Fitting a nanobody to an SRPBCC domain-containing protein

How does a protein grip a surface where oily leucine, isoleucine and methionine side chains lie beside serines and positive charges? Covering the oily groups releases water, but burying polar ones is costly unless they find new partners. That is the problem posed by this site on a bacterial SRPBCC domain-containing protein.

The target sequence: MKVVEVRRTIDAPPGKVWAILTDAKALQSSRLGITRIEGDIAPGSRFKLWAEVSPDRAFSLRVAECEANRHMVWEGGMPLGLFTGRRHYHLTPAGGGTELHIREEFTGLLSGLIWKSMPDLNPAFNQMADGVKRLAEGGRVEP

The starting nanobody, our first working design: DVQLQASGGGSVQAGGSLRLSCVASQNISRFIVMGWYRQVPGSQRERVALIANDATEYAGSVEGRFTISRDNAKNSIYLQMNNLKPEDSAVYYCRAIDDDDYWGQGTQVTVSS

Modelled complex:
Amino acid sequence: MKVVEVRRTIDAPPGKVWAILTDAKALQSSRLGITRIEGDIAPGSRFKLWAEVSPDRAFSLRVAECEANRHMVWEGGMPLGLFTGRRHYHLTPAGGGTELHIREEFTGLLSGLIWKSMPDLNPAFNQMADGVKRLAEGGRVEP
Amino acid sequence: DVQLQASGGGSVQAGGSLRLSCVASQNISRFIVMGWYRQVPGSQRERVALIANDATEYAGSVEGRFTISRDNAKNSIYLQMNNLKPEDSAVYYCRAIDDDDYWGQGTQVTVSS
């Protein structure tokens, strides 16, 4: 199993962070590394997402788990257990703010090959987490 | 609808070489993984070589002898097969995988002792 994760402490309540993570328009327009989303990010929904790291290929995703203001999972990959990516979003209240934890797990018969084919995902994960923090704290980011 | 057309099979003596081609009816950049499998009668299809972007993976029995490659401009992948052995004789199938799983019809490779 291969894993990429990032954590941030955000000076905003979990409800505000959650609203950003479930707002497809905000996610595509805020320099998060996401260029396009088709569909809604809602319990059980399916959506397509284009990322800067792979601009020509849509990721077909499903909101596999959803507990409002607390936890969400985006799941995608190949059929027949060949490859599965599961991205977890965990929001933990922290003194009037939120600890955001983004973790993605890659599994399946072809996960080793596909992992080798991917660029380093840490910059993209940091970019997303920083962007969510920026939006939740009022949309202001120091250079 | 995706169509995969494999070609380049034939008969060759042991130690010889062949180059297989697989042409897709669509832009191959859409697929996450493409590759080659082979099957002898009465057996399951077995993985031979896979490619994802620039990463490759080979079955141990062919590593060092076979090379998979991709040409996006021609919507094709290839399998260069060197130092062929009789146990390499099989029908070779092209496979492409994205959200769905596609197979070509196959091309016969026969290696004589």
């Amino acid at each position: 199993m291969k894993v990429v994760e990032v954590r941030r402490t955000i000076d905003a309540p979990p409800g505000k962070v959650w609203a950003i993570l479930t707002d497809a328009k905000a996610l595509q327009s805020s320099r998060l590394g996401i260029t396009r989303i088709e569909g809604d990010i809602a319990p059980g929904s399916r959506f397509k997402l284009w990322a800067e790291v792979s601009p020509d290929r849509a990721f077909s995703l499903r909101v596999a788990e959803c507990e409002a203001n607390r936890h969400m999972v985006w799941e995608g990959g190949m059929p027949l257990g060949l490859f599965t990516g599961r991205r977890h979003y965990h929001l933990t209240p922290a003194g009037g703010g939120t600890e955001l934890h983004i973790r993605e797990e890659f599994t399946g018969l072809l996960s080793g090959l596909i992992w080798k084919s991917m660029p380093d995902l840490n910059p993209a994960f940091n970019q997303m987490a920083d962007g969510v923090k920026r939006l939740a704290e009022g949309g202001r980011v120091e250079p | 609808d995706v169509q995969l057309q494999a070609s380049g099979g034939g008969s060759v003596q042991a130690g010889g070489s062949l180059r297989l081609s697989c042409v897709a009816s669509q832009n191959i950049s859409r697929f996450i993984v493409m590759g080659w499998y082979r099957q002898v009668p009465g057996s399951q299809r077995e993985r031979v070589a896979l490619i994802a972007n620039d990463a490759t993976e080979y079955a141990g029995s062919v590593e060092g002898r076979f090379t998979i490659s991709r040409d996006n401009a021609k919507n094709s992948i290839y399998l260069q097969m060197n130092n062929l052995k009789p146990e390499d004789s099989a029908v070779y199938y092209c496979r492409a995988i994205d959200d769905d799983d596609y197979w070509g019809q196959g091309t016969q490779v026969t290696v004589s002792s």

Every structure here, and every conclusion about binding, is computed rather than measured. Numbering runs sequentially along each chain and follows no antibody scheme. Mutated residues always belong to the nanobody, and the residues they touch to the target.

1. We begin in the CDR2 loop with A52W and A55W. A52 rests on target L113, and A55 on K116 and S117. The pair is predicted to weaken binding greatly. No reliable pose emerges, perhaps because two indole rings cannot fit where methyl groups sat.

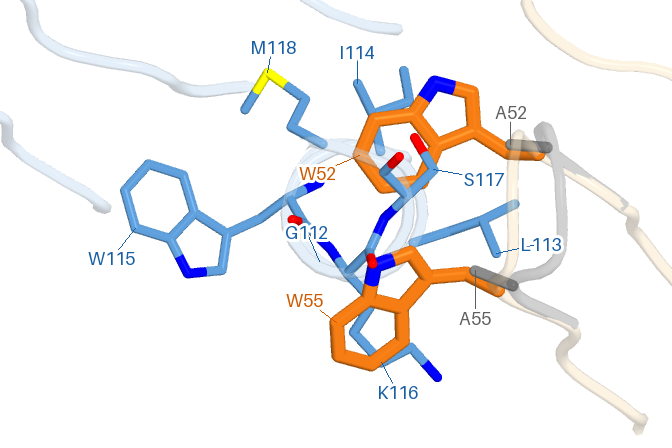
A52W and A55W, overlaid on the earlier pose near target L113, K116 and S117, with old side chains gray, new ones orange and target residues blue. Dashes in these pictures mark polar contacts in a single prediction; the text goes by what most predictions agree on, which may be fewer bonds.

2. Next, A52G removes the methyl against target L113, while I97K replaces a CDR3 isoleucine touching M78 and L82. Predicted binding weakens sharply, and the placement becomes uncertain. Lost packing and a charge among oily groups are both plausible causes.

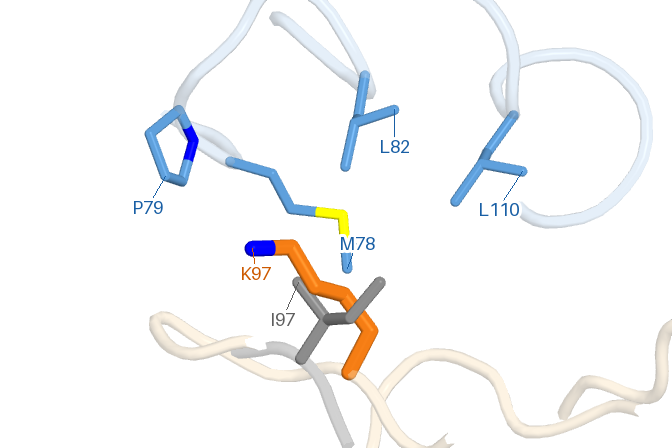
I97K beside target M78 and L82.

3. L50W enlarges a CDR2 contact with target L113, and D99E lengthens the CDR3 acid that hydrogen-bonds to S60. Much weaker binding is predicted. Without a dependable pose, we can only suspect crowding or a misplaced carboxylate.

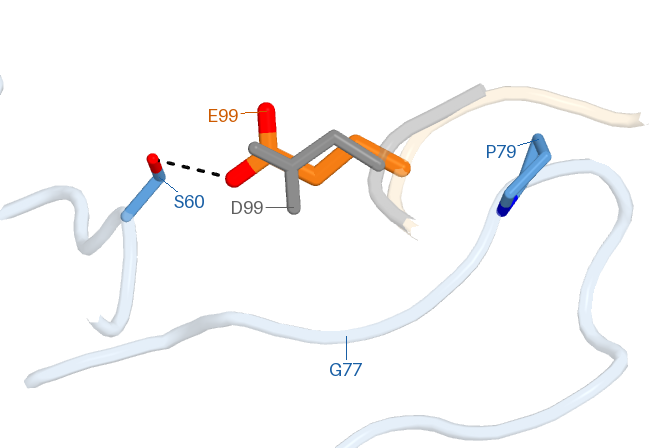
D99E near target S60.

4. Now consider I97L and D98N. I97 lies against target M78 and L82, while D98 grazes G77, M78 and P79. This variant is predicted to strengthen binding and becomes the working design. Both positions keep their partners, and nanobody D99 now also nestles against target S60. Leucine's shape or the removal of a charge may help, but we cannot separate them.

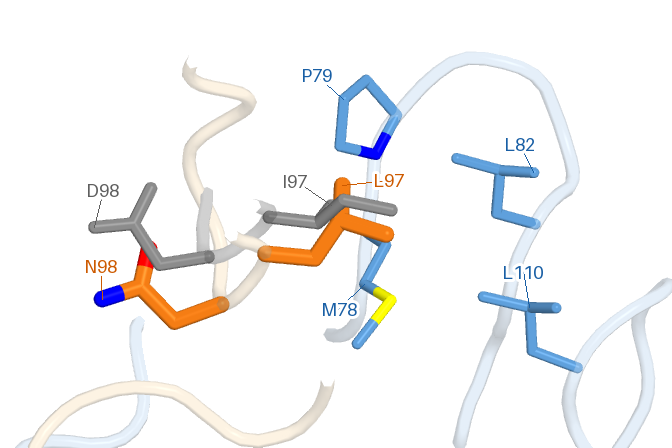
I97L and D98N with target M78, P79 and L82.

5. A52L and E57R alter two CDR2 residues that lean on target L113. They are predicted to weaken binding severely, leaving no trustworthy pose. Position 52 may lack room for leucine, though the charge reversal could also matter.

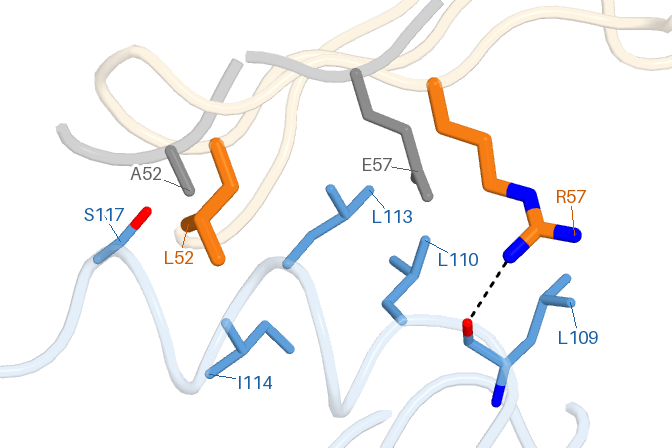
A52L and E57R around target L113.

6. F31E changes a CDR1 residue whose backbone hydrogen-bonds to target R57, and I51F a CDR2 residue without a steady contact. Modelled binding is far weaker, with no clear docking arrangement. Either mutation might disturb the shape of the loops.

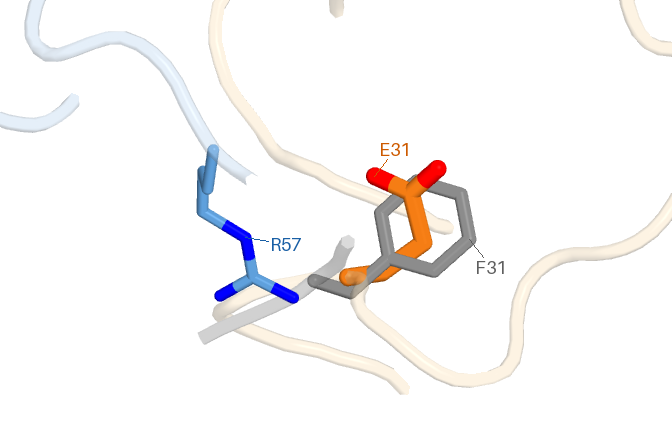
F31E beside target R57.

7. With N53L and A55L, we replace an asparagine hydrogen-bonded to the backbone of target S117 and the alanine against K116 and S117. The prediction is a steep weakening of binding, with the pose unresolved. Leucine's side chain cannot make that bond, and the added bulk may be awkward.

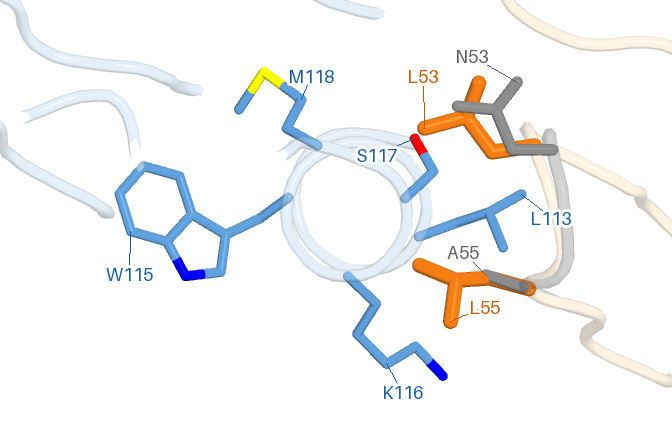
N53L and A55L, overlaid on the earlier pose near target K116 and S117.

8. F31E returns, now with I32Q. F31 bonds through its backbone to target R57, and I32 touches R57, M78 and I114. Binding is predicted to weaken drastically. No convincing complex forms, possibly because CDR1 needs nonpolar side chains here.

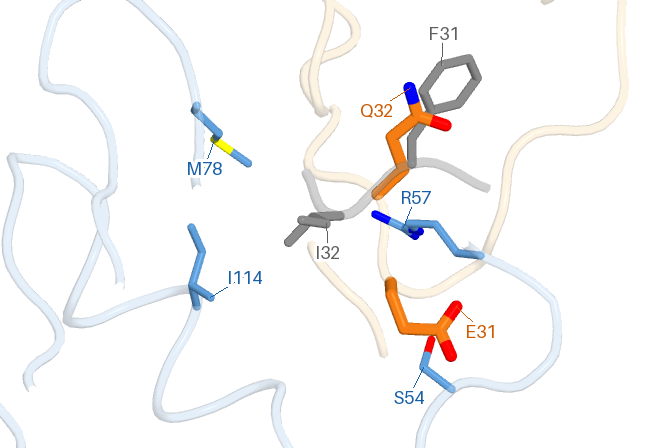
F31E and I32Q with target R57, M78 and I114.

9. L97N and N98K replace the leucine on target M78 and L82 and its neighbor, which skims G77 through P79. Computed binding becomes far weaker. N97 retains only M78, K98 makes glancing contacts, and nanobody E57 and D99 lose packing. A polar amide probably suits this oily patch poorly.

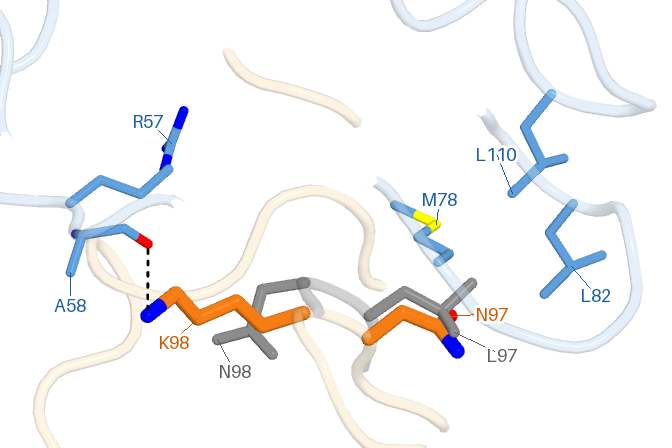
L97N and N98K near target R57, M78 and L82.

10. E57M changes the acid on target L113, and N98W the asparagine brushing G77 through P79. Together they are predicted to weaken binding. Yet M57 keeps L113, while W98 lies against target R57 and F59 and hydrogen-bonds to the backbone of A58. Target L110 trades nanobody V33 for L50. These contacts do not readily explain the loss.

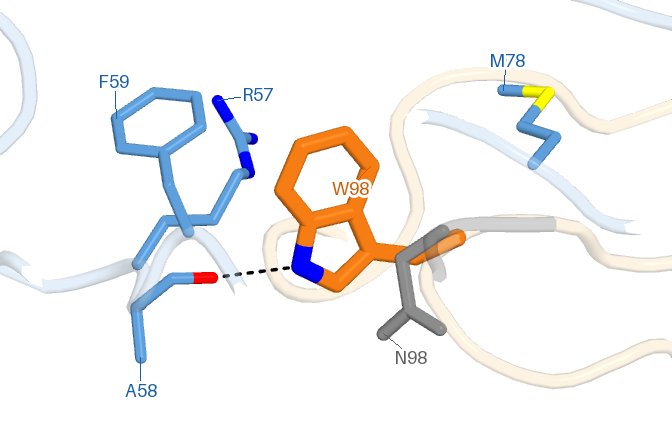
N98W beside target R57, A58 and F59.

11. A55G strips the methyl from beside target K116 and S117, and L97I restores isoleucine at the M78 and L82 contact. Predicted binding falls a long way, and no pose is secure. Since the starting design docks with I97, suspicion falls on glycine's flexibility and lost packing.

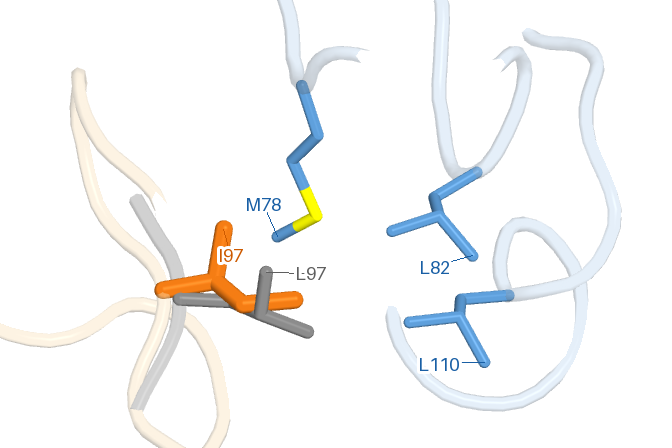
L97I, overlaid on the earlier pose near target M78 and L82.

12. I32S shrinks the side chain touching target R57, M78 and I114, while N98Y enlarges the one grazing G77 through P79. This is predicted to weaken binding greatly. Y98 reaches target R57 and bonds to the backbone of A58, but S32 loses I114 and scarcely meets its other partners. The lost packing apparently outweighs any gain.

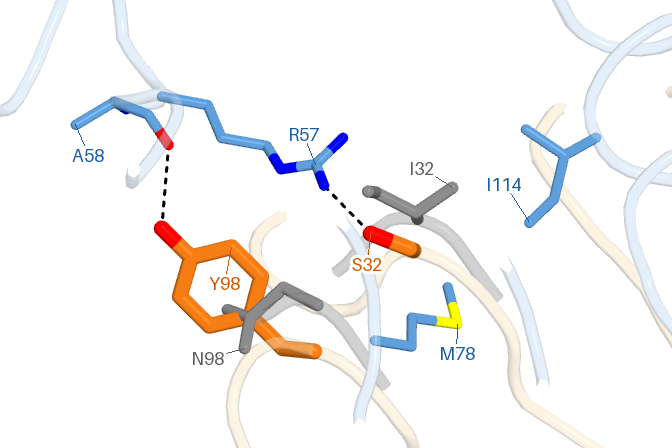
I32S and N98Y with target R57, A58 and I114.

13. Next come R30N, at a faint CDR1 contact with target R57, and N53D, at the hydrogen bond to S117. Weaker binding is predicted. N30 has no steady partner, D53 loses the bond, and nanobody E57 leaves target L113. A likely reason is that aspartate, unlike asparagine, cannot donate a hydrogen bond to a backbone carbonyl.

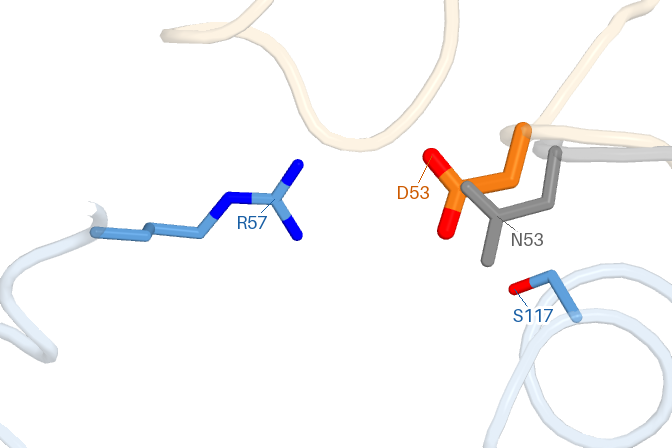
N53D near target R57 and S117.

14. E57K reverses the charge beside target L113, and L97T shortens the residue on M78 and L82. Modelled binding weakens sharply. K57 only brushes L113, T97 loses L82, and nanobody V33 slips off L113, although nanobody L50 gains L110. Threonine may be too short and polar for its patch.

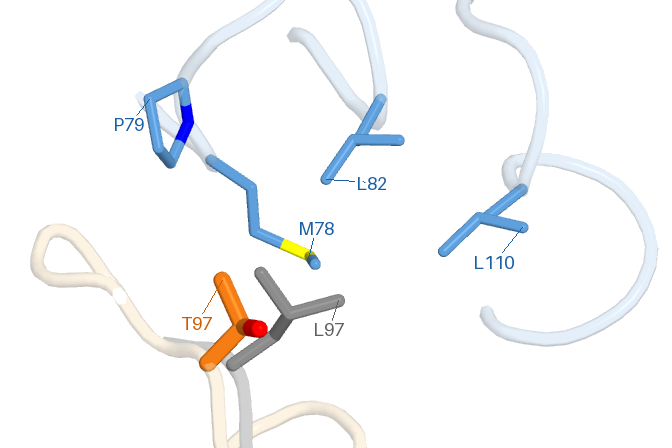
L97T with target M78 and L82.

15. N53R replaces the amide bonded to target S117, and N98L the one skimming G77 through P79. A large weakening of binding is predicted. R53 touches S117 without the bond, and L98 meets target R57. Nanobody V33, E57 and D99 each lose an interaction, suggesting that the whole interface shifts.

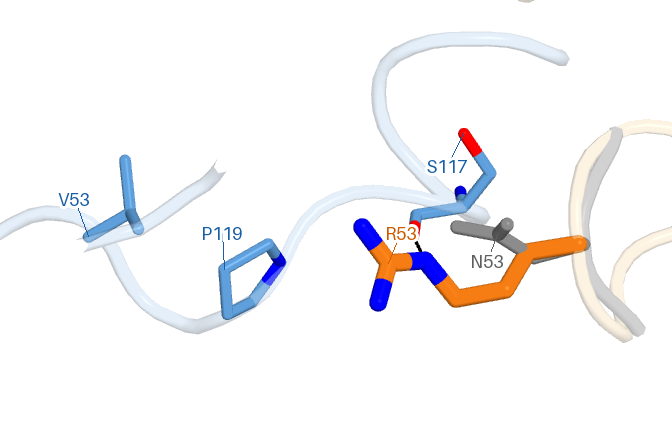
N53R near target S117 and P119.

16. S29L changes a CDR1 residue whose backbone bonds to target R57, and A55V enlarges the alanine on K116 and S117. The pair is predicted to strengthen binding, so both mutations enter the working design. L29 keeps the backbone bond, and V55 adds target L113, which nanobody E57 releases. Valine plausibly fills a small gap, though its effect is not isolated.

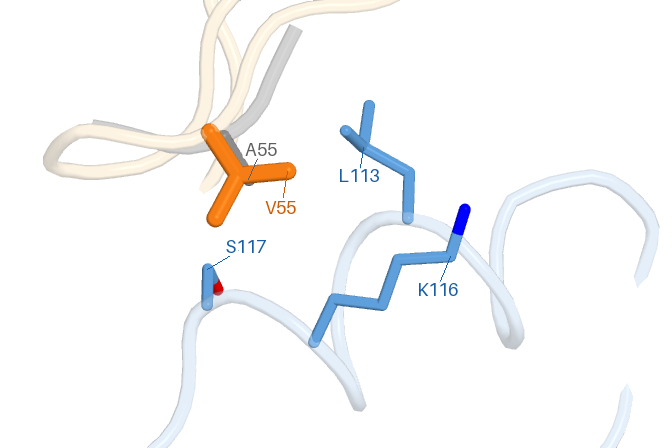
A55V with target L113, K116 and S117.

17. L29S restores serine at the backbone bond to target R57, while I32L reshapes the contact with R57, M78 and I114. Predicted binding is essentially unchanged, and the working design stays. The bond persists, and L32 adds target F83. Both swaps seem tolerated, unless their effects cancel.

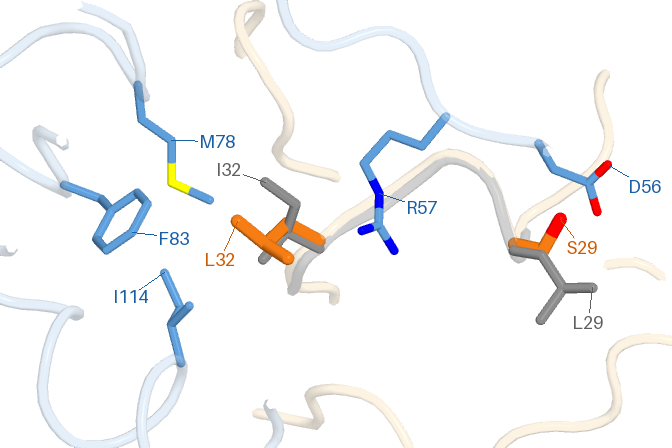
L29S and I32L near target R57, M78 and F83.

18. R30K alters a light contact with target D56 and R57, and V33I extends a CDR1 valine set among M78, L110, L113 and I114. The variant is predicted to weaken binding. The partners stay the same and offer no explanation, though the extra carbon might crowd a snug site.

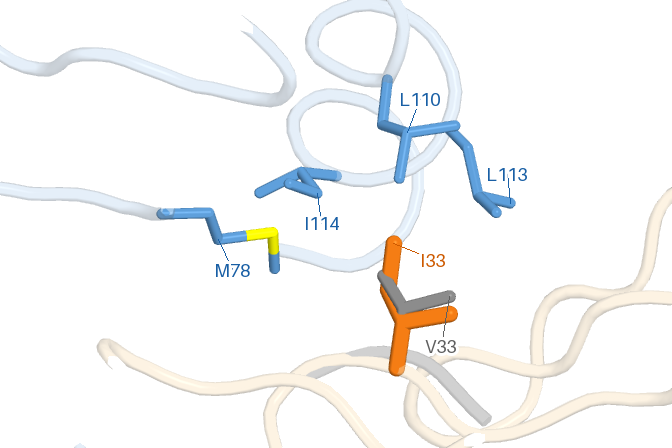
V33I among target M78, L110, L113 and I114.

The best design overall carries S29L, A55V, I97L and D98N. Its interface is modelled with confidence, and it is predicted to bind far more strongly than the starting nanobody.

Its sequence: DVQLQASGGGSVQAGGSLRLSCVASQNILRFIVMGWYRQVPGSQRERVALIANDVTEYAGSVEGRFTISRDNAKNSIYLQMNNLKPEDSAVYYCRALNDDDYWGQGTQVTVSS

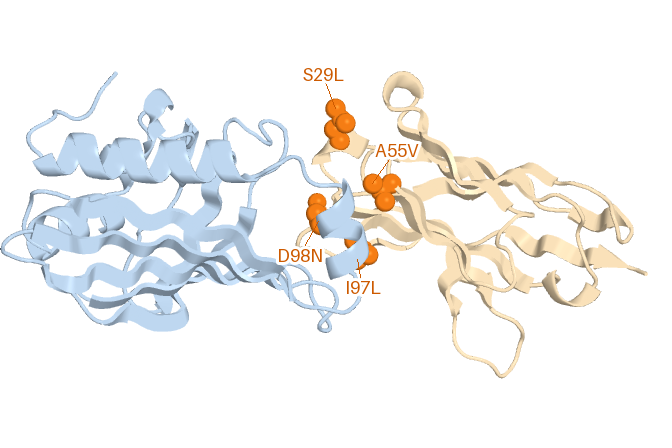
The final complex, with the target pale blue, the nanobody pale orange and the mutated side chains as orange spheres.

So what does this target want? The predictions favor a closely fitted aliphatic core over target M78, L82, L110, L113 and I114. The nanobody supplies it with isoleucine or leucine at 32, valine at 33 and 55, alanine at 52, and leucine at 50 and 97. Around that core they favor three hydrogen bonds: from the backbone at 29 to target R57, from the N53 amide to the backbone of target S117, and between D99 and target S60.

Because the mutations come in pairs, individual blame is tentative. Still, the predictions argue against polar residues at 32 or 97, glycine or large side chains at 52 or 55, glutamate at 31, and replacing N53. They also give no sign that extra contacts from a bulky residue at 98 can repay a disturbed core.